The target is an SLH domain-containing protein from Bacillus cereus, or possibly one domain of it. Its binding site is a largely hydrophobic patch of helices, bordered by loops and a few charged side chains.

Target sequence: MGDEHGNFRPKATLTRTEMAQVLTNAFDLQAKGSHTFNDVSANSWAKNAISAIQTNGITAGIGDNKFGPSMKVKREQYAQFLYKAILHDMEQGQQ

Starting antibody Fv: VH: QVQLVQSGAEVKKPGSSVKVSCKASGYTFDDYSINWVRQAPGQGLEWMGRVVPIFGLTDYAEKFKKRVTITADKSTSTAYMELSSLRSEDTAVYYCARQDILDGYFDYWGQGTLVTVSS VL: EIVLTQSPDFQSVTPKEKVTITCSANSAVKRVYWYQQKPDQSPKLWVHGNTNLASGVPSRFSGSGSGTDFTLTINSLEAEDAATYYCHHRHGSLHTFGGGTKVEIK

Backbone model:
Amino acid sequence: MGDEHGNFRPKATLTRTEMAQVLTNAFDLQAKGSHTFNDVSANSWAKNAISAIQTNGITAGIGDNKFGPSMKVKREQYAQFLYKAILHDMEQGQQ
Amino acid sequence: QVQLVQSGAEVKKPGSSVKVSCKASGYTFDDYSINWVRQAPGQGLEWMGRVVPIFGLTDYAEKFKKRVTITADKSTSTAYMELSSLRSEDTAVYYCARQDILDGYFDYWGQGTLVTVSS
Amino acid sequence: EIVLTQSPDFQSVTPKEKVTITCSANSAVKRVYWYQQKPDQSPKLWVHGNTNLASGVPSRFSGSGSGTDFTLTINSLEAEDAATYYCHHRHGSLHTFGGGTKVEIK
């Protein structure tokens, strides 16, 4: 099925970087500044998405100013990301 | 096969309530929100609200916020829309429609439920 | 509040001619979706993400546009294309539809 997040299905195993991109696209998140994580390359293809999910309060990272860009997203973490993105969407999309 | 099967047509008096059901099958119910859209005779589509079953979250259009309640029963994969204080202008076909939580479009629609409000 | 305005409300078009339907938003939006509805039927997803045809939609249909202006085009009208077409946008948790464009065969 083609969809707005590039034919990517929610139950697929994702890295945290991939999840950041999926959520940023799905919810039209706009970064409110640069991310503060110390384990994300300045040349990361997903730098903007990681900034967007952090600065919109979707994630605070994994502690010690780290994002964990290559870590796989567990089902519990996916649900937490999705919940935060939906709550953000409800707050921002309503006038 | 994804299906959304709605309850049958209803005739109601002004001031009463109606509760329309939408039984989903052929997919994982929690992975999608259910939206409710109505269409008065000869008129366009009007979004009323939605439920996100996995979290039990609801959102309503401002126009309906005080009169509509949308719920989901995960054990039966069924969503419900209840509209209270019915008026003649609430006469419409009421649709349920599925939306992937990560998308914005409605990919499958129920067959519609005609609700007629008359004195 | 996002408002979608469709134009025209109605067109009667000779078979094989081009049909153009517009959807204008009152402020910039990233995506609109299109639905086809025939009389006494439920709407069907037709185009999503501005340009992606839903499964089973003939290639004579195309979607285009960005910003505030979006278009659904039928490059050569067939009899089975007579229907009402709606554009749709999600803004946050809210949804809105255009008023519809009814297309008939002349």
């Amino acid at each position: 099925m083609g969809d707005e997040h590039g034919n990517f299905r929610p139950k697929a195993t994702l890295t945290r970087t991939e999840m950041a991109q999926v959520l940023t696209n799905a919810f039209d998140l706009q970064a409110k500044g640069s991310h503060t994580f110390n384990d994300v390359s300045a040349n990361s293809w997903a730098k903007n998405a990681i900034s967007a999910i952090q600065t919109n309060g979707i994630t605070a990272g994994i502690g010690d100013n780290k994002f964990g860009p290559s870590m796989k997203v567990k089902r519990e973490q996916y649900a937490q990301f999705l919940y935060k993105a939906i709550l953000h969407d409800m707050e921002q999309g309503q006038q | 096969q994804v299906q959304l099967v709605q309850s049958g047509a209803e005739v109601k008096k002004p001031g009463s309530s109606v509760k329309v059901s939408c039984k989903a099958s052929g997919y994982t119910f929690d992975d999608y929100s259910i939206n409710w859209v109505r269409q008065a005779p000869g008129q366009g589509l009007e979004w009323m609200g939605r439920v996100v079953p996995i979290f039990g979250l609801t959102d309503y259009a401002e126009k309906f916020k005080k009169r509509v309640t949308i719920t989901a029963d995960k054990s039966t994969s069924t969503a419900y829309m209840e509209l209270s204080s019915l008026r003649s202008e609430d006469t419409a076909v009421y649709y349920c429609a599925r939306q992937d939580i990560l998308d914005g479009y409605f990919d499958y629609w129920g067959q519609g439920t005609l609700v007629t409000v008359s004195s | 509040e996002i408002v979608l305005t469709q134009s025209p409300d109605f067109q009667s078009v000779t078979p094989k001619e081009k049909v153009t339907i517009t959807c204008s938003a009152n402020s910039a939006v990233k995506r609109v979706y299109w639905y086809q509805q025939k009389p006494d039927q439920s709407p069907k997803l037709w185009v999503h993400g501005n340009t992606n045809l839903a499964s089973g939609v003939p290639s004579r249909f195309s979607g285009s546009g960005s910003g505030t202006d979006f278009t659904l085009t039928i490059n050569s009208l067939e009899a089975e294309d007579a229907a009402t077409y709606y554009c749709h946008h999600r803004h946050g948790s809210l949804h809105t539809f255009g008023g519809g464009t009814k297309v008939e065969i002349k």

Binder residues are marked VH or VL, and all others belong to the target. Numbering is sequential along each chain. Every structure and change in binding here is computed rather than measured.

Problem: Is the mutant with VH D100E, VH L102V and VL Y33R worth pursuing for binding?

Solution: No, it is predicted to bind far worse. VH Leu102 originally rests against Ala26 and Phe27, while the other two positions make no lasting contact. Valine may be too short to reach, but the mutant has no reliable pose to confirm this.

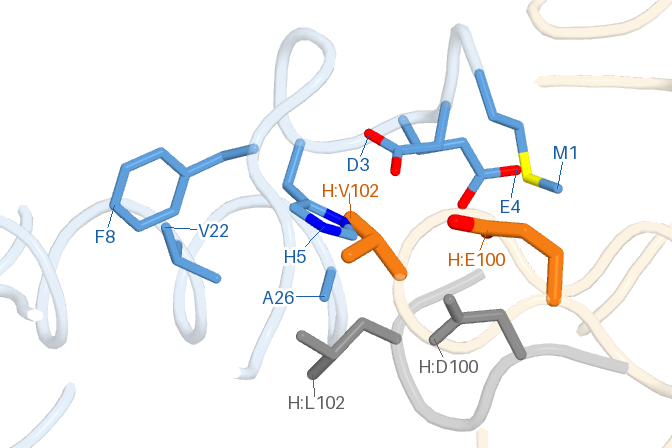
VH L102V and D100E are laid onto the earlier pose near target Phe8, Val22 and Ala26, with old side chains gray, new ones orange and target residues blue. Throughout, dashed lines are the polar contacts of just the one model drawn; a bond that most other predictions lack is treated as absent in the text.

Problem: Is the VH Y105A mutant going to bind the target worse?

Solution: No, better, according to the prediction. The tyrosine only grazes Met1, and alanine has no stable contact. Perhaps the ring is unhelpful bulk, though the contacts do not explain the gain. The replacement is kept.

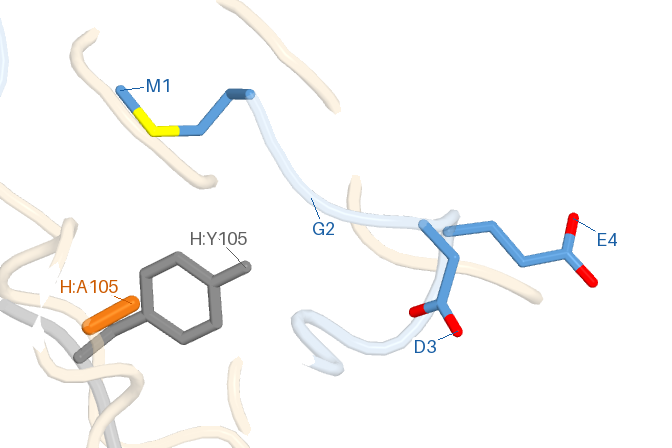
VH Y105A is shown with target Met1 through Glu4.

Problem: Do VH Y32H, VH F55L and VL L94A together reduce binding?

Solution: Yes, predicted binding falls sharply. The binder shifts, VH residue 55 trades Ile86 for Ala79, and VH Leu57 loses Leu87 and Met90. VL residue 94 leaves Gly93, and VH residue 32 loses its faint contact with Phe8. New contacts, including a salt bridge from VH Asp30 to Arg75, apparently cannot compensate.

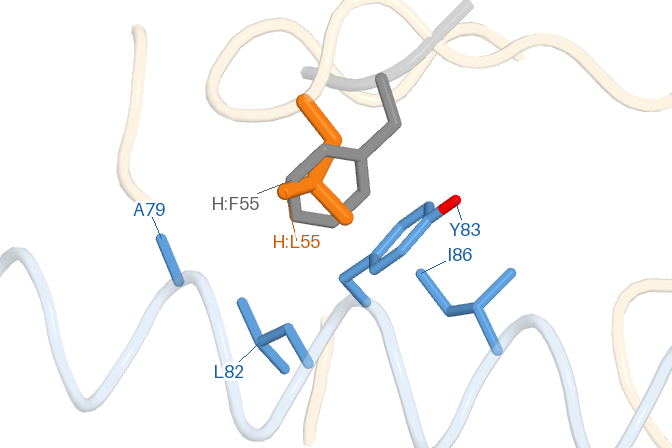
VH F55L is shown with target Ala79, Leu82, Tyr83 and Ile86.

Problem: With VH L102F and VL R90K, would you call the result a stronger or weaker binder?

Solution: Stronger, as modelled. In CDR-H3, phenylalanine keeps leucine's contacts with Val22, Ala26 and Phe27 and adds Phe8, Pro10, Leu23, Tyr78 and Leu82. VL Lys90 retains the salt bridge to Asp89 but loses arginine's hydrogen bond to the Ala26 backbone. Filling the hydrophobic pocket is a plausible explanation, although neither replacement is tested alone. Both carry forward.

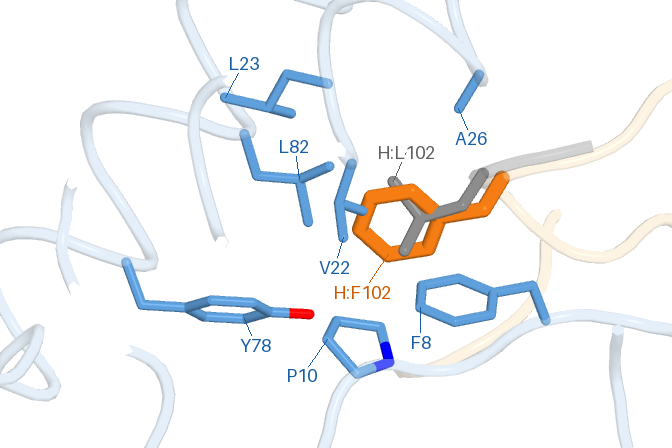
VH L102F is shown with target Phe8, Val22, Ala26, Tyr78 and Leu82.

Problem: Is VL S93W with VL L94N worth pursuing?

Solution: No, it is expected to bind far worse. In CDR-L3, tryptophan keeps serine's backbone hydrogen bond to Asp89 and adds contacts around Met90, while asparagine largely loses leucine's packing against Gly93. Extra contacts do not guarantee a gain, and the size of this loss is unexplained.

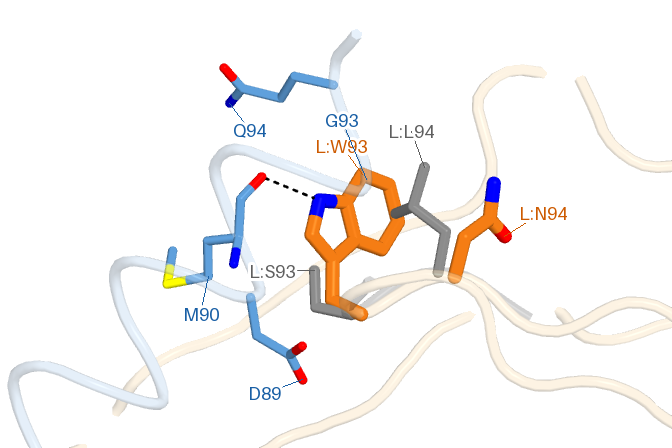
VL S93W and L94N are shown with target Asp89, Met90 and Gly93.

Problem: Will the mutant with VH Y32Q, VH D103Y and VL H48S bind worse?

Solution: No, predicted binding is about equal. VH residue 103 goes from brushing Asn7 to lying against His5, VH residue 32 stays peripheral, and VL framework residue 48 loses its light contacts. These changes may be minor or may cancel. The best design so far stands.

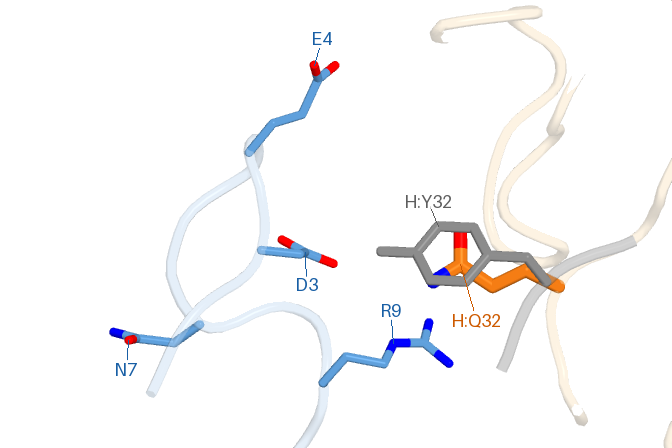
VH Y32Q is shown with target Glu4 and Arg9.

Problem: Does VL H91Q with VL S93K reduce binding?

Solution: Yes, the computed loss is large. Glutamine loses histidine's hydrogen bond to the Gln92 backbone, while lysine preserves serine's contacts with Asp89 and Met90 and adds Gly93. The missing bond, the long charged side chain or both could be responsible.

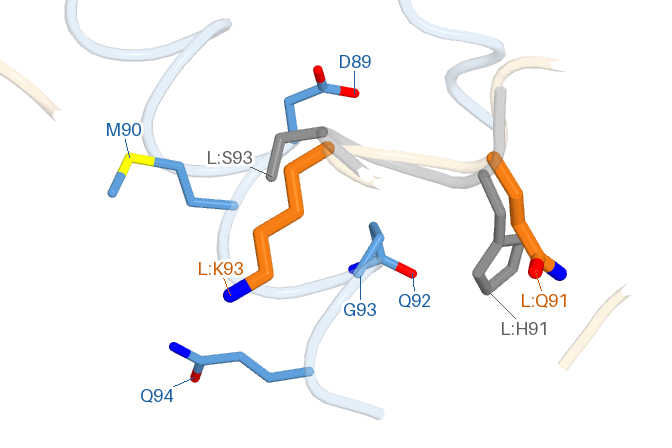
VL S93K and H91Q are shown with target Asp89, Met90, Gln92 and Gly93.

Problem: Would VH Y108N make a stronger or weaker binder?

Solution: Neither; the prediction is comparable to before. Tyrosine only skims His5, so little seems to be lost when asparagine lets go. The replacement is not kept.

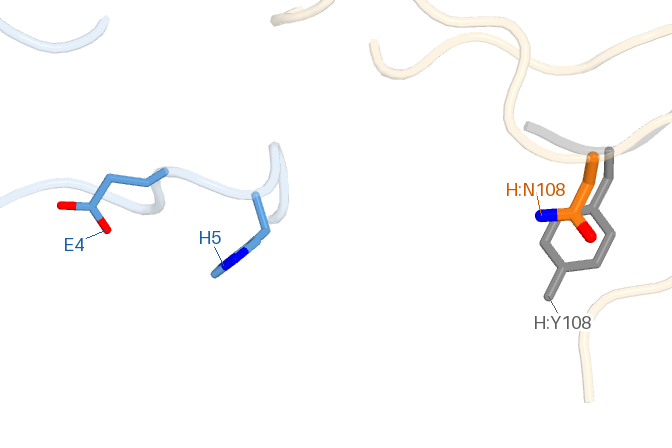
VH Y108N is shown with target Glu4 and His5.

Problem: Is VH F55I with VH D103A worth pursuing?

Solution: No, it is predicted to bind worse. In CDR-H2, VH Phe55 spans Ala79, Leu82, Tyr83 and Ile86, whereas isoleucine reaches only the last two. Alanine gives up just a glancing contact with Asn7. The flat ring probably covers this helix better than a branched side chain does, though the pairing leaves room for doubt.

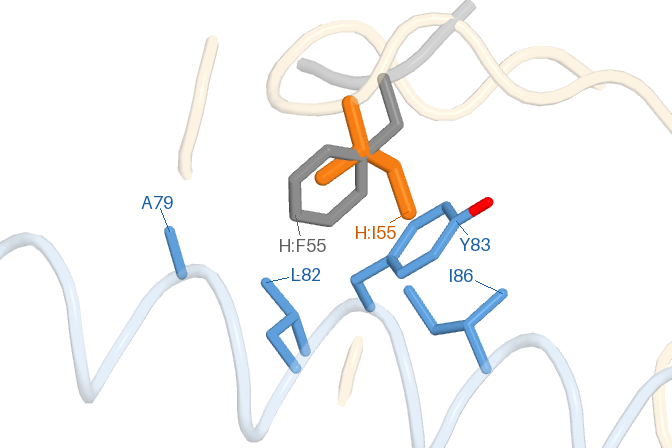
VH F55I is shown with target Ala79, Leu82, Tyr83 and Ile86.

Problem: Is the mutant with VH V52T, VL S93V and VL L94F going to bind worse?

Solution: Yes, far worse in the model. The more polar threonine loosens valine's contact with Ile86. VL Val93 loses the backbone hydrogen bond to Asp89, perhaps because branching alters the loop, while VL Phe94 still meets Gly93. Their separate effects are unknown.

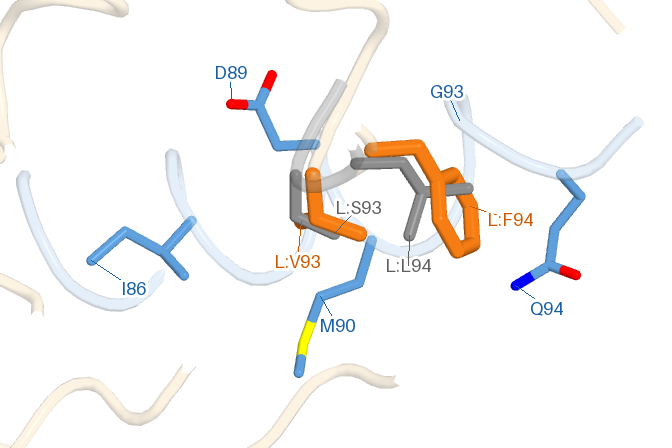
VL S93V and L94F are shown with target Asp89, Met90 and Gly93.

Problem: Does VH F55I with VH Y108W reduce binding?

Solution: Yes, predicted binding drops steeply. Isoleucine retains only Tyr83 of the ring's partners, and tryptophan loses tyrosine's slight contact with His5. VH Leu57 also leaves Leu87, and VL Ser93 loses its bond to Asp89, suggesting a disturbance all along that helix.

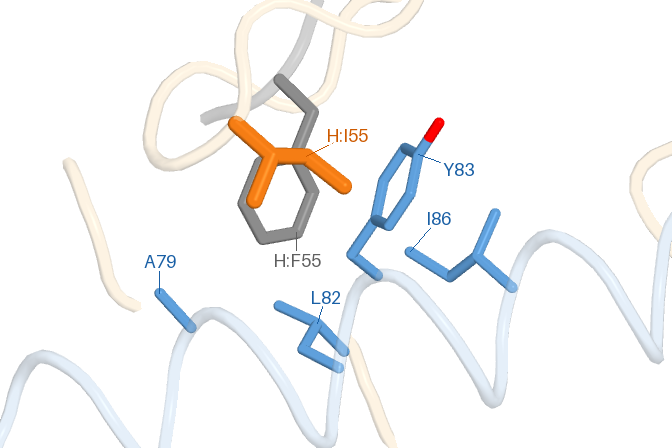
VH F55I is shown with target Ala79, Leu82, Tyr83 and Ile86.

Problem: With VH T58Y, D100Y and D107W, is the binder stronger or weaker?

Solution: Weaker, by prediction. VH residue 100, previously marginal, now lies against Glu4, His5, Phe8 and Pro10. VH residue 107 moves from His5 to Asp3 and Glu4, and VH residue 58 still grazes Met90. Covering acidic groups with aromatic rings may cost more in lost hydration than it returns.

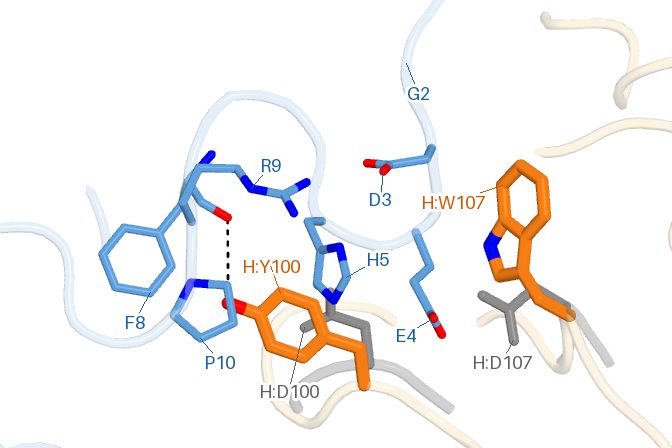
VH D100Y and D107W are shown with target Asp3, Glu4, His5, Phe8 and Pro10.

Problem: Is VL R31Y worth pursuing?

Solution: No, its computed binding is worse. This CDR-L1 arginine forms a salt bridge with Asp28, whereas neutral tyrosine finds no lasting partner. Since it is the only replacement, the lost charge pair is the likely cause.

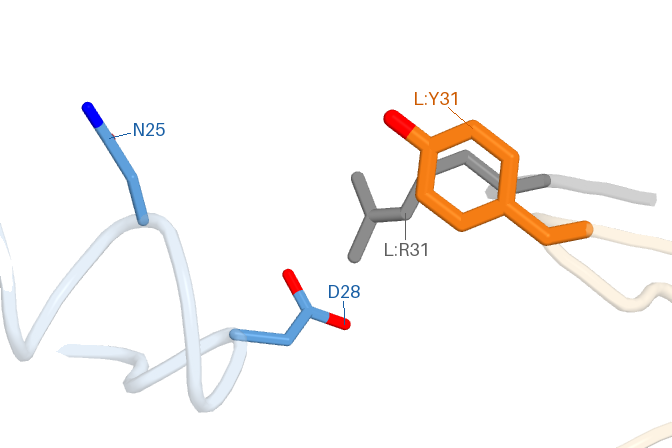
VL R31Y is shown with target Asn25 and Asp28.

Problem: Will the mutant with VH D30N, S33I and D103A bind worse?

Solution: No, it is predicted to bind better. VH residues 30 and 33 have no stable target contact before or after, and VH residue 103 merely stops brushing Asn7. The contacts do not explain the gain, though removing negative charges might suit the target's acidic N-terminal stretch. All three replacements join the best design so far.

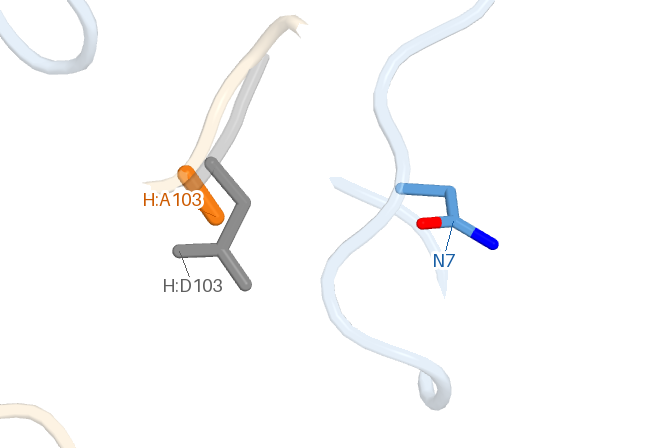
VH D103A is shown with target Asn7.

Problem: Does VH V52A with VH I101L reduce binding?

Solution: No, modelled binding holds. Alanine has less contact with Ile86 than valine does, and leucine meets Leu82 as isoleucine does. These modest hydrophobic replacements seem tolerated, but they are not adopted.

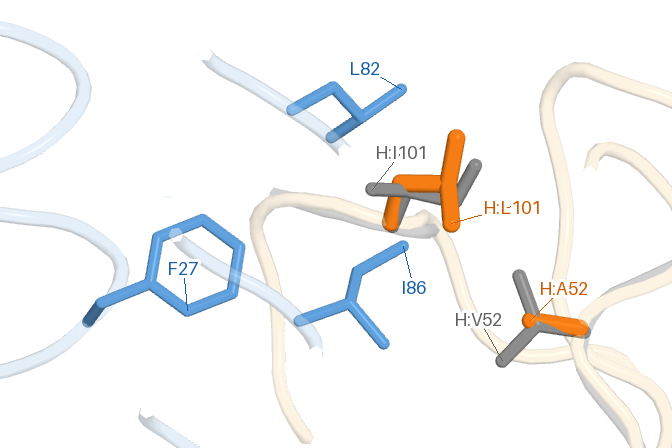
VH I101L and V52A are shown with target Phe27, Leu82 and Ile86.

Problem: Would VH D31V, R50N and F102W give a stronger or weaker binder?

Solution: Far weaker, the model predicts. Beforehand, VH Asp31 pairs with Arg9, VH Arg50 skims Ile86 and Met90, and VH Phe102 fills the pocket. Valine cannot form a salt bridge and tryptophan may be too large, but without a dependable pose these explanations remain guesses.

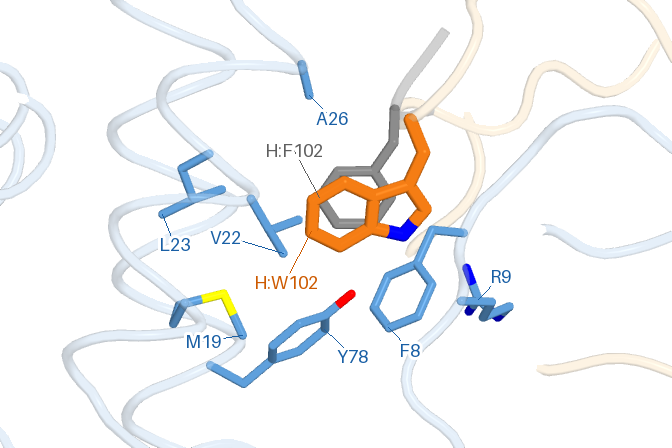
VH F102W is shown with target Phe8, Val22, Leu23, Ala26 and Tyr78.

The best design overall carries VH D30N, S33I, L102F, D103A and Y105A, plus VL R90K. It is predicted to bind far better than the start, with a confidently modelled interface.

Final sequence: VH: QVQLVQSGAEVKKPGSSVKVSCKASGYTFNDYIINWVRQAPGQGLEWMGRVVPIFGLTDYAEKFKKRVTITADKSTSTAYMELSSLRSEDTAVYYCARQDIFAGAFDYWGQGTLVTVSS VL: EIVLTQSPDFQSVTPKEKVTITCSANSAVKRVYWYQQKPDQSPKLWVHGNTNLASGVPSRFSGSGSGTDFTLTINSLEAEDAATYYCHHKHGSLHTFGGGTKVEIK

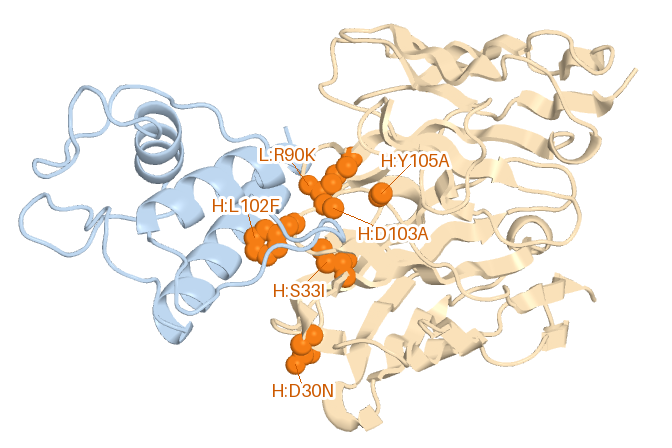
The final complex has the target in pale blue, the binder in pale orange and side chains that differ from the start as orange spheres.

The predictions favor a hydrophobic core: phenylalanine at VH 102 among Val22, Ala26, Phe27, Tyr78 and Leu82, with VH Phe55, VH Leu57 and an aliphatic VH residue 101 along the helix from Leu82 to Met90. Around it they favor complementary charges, most clearly VL Arg31 opposite Asp28, alongside VL Lys90 at Asp89 and VH Asp31 at Arg9. At VH 105, a small alanine does better than tyrosine.

They also favor keeping VL His91, Ser93 and Leu94, which hold the end of that helix through packing and hydrogen bonds to its backbone. Every mutant altering those residues or VH Phe55 fares worse, although each carries several replacements. The changes to avoid are therefore trading the VH 55 ring for an aliphatic side chain, enlarging VL 93, removing the charge at VL 31, and crowding several aromatic rings against the target's polar N-terminal stretch.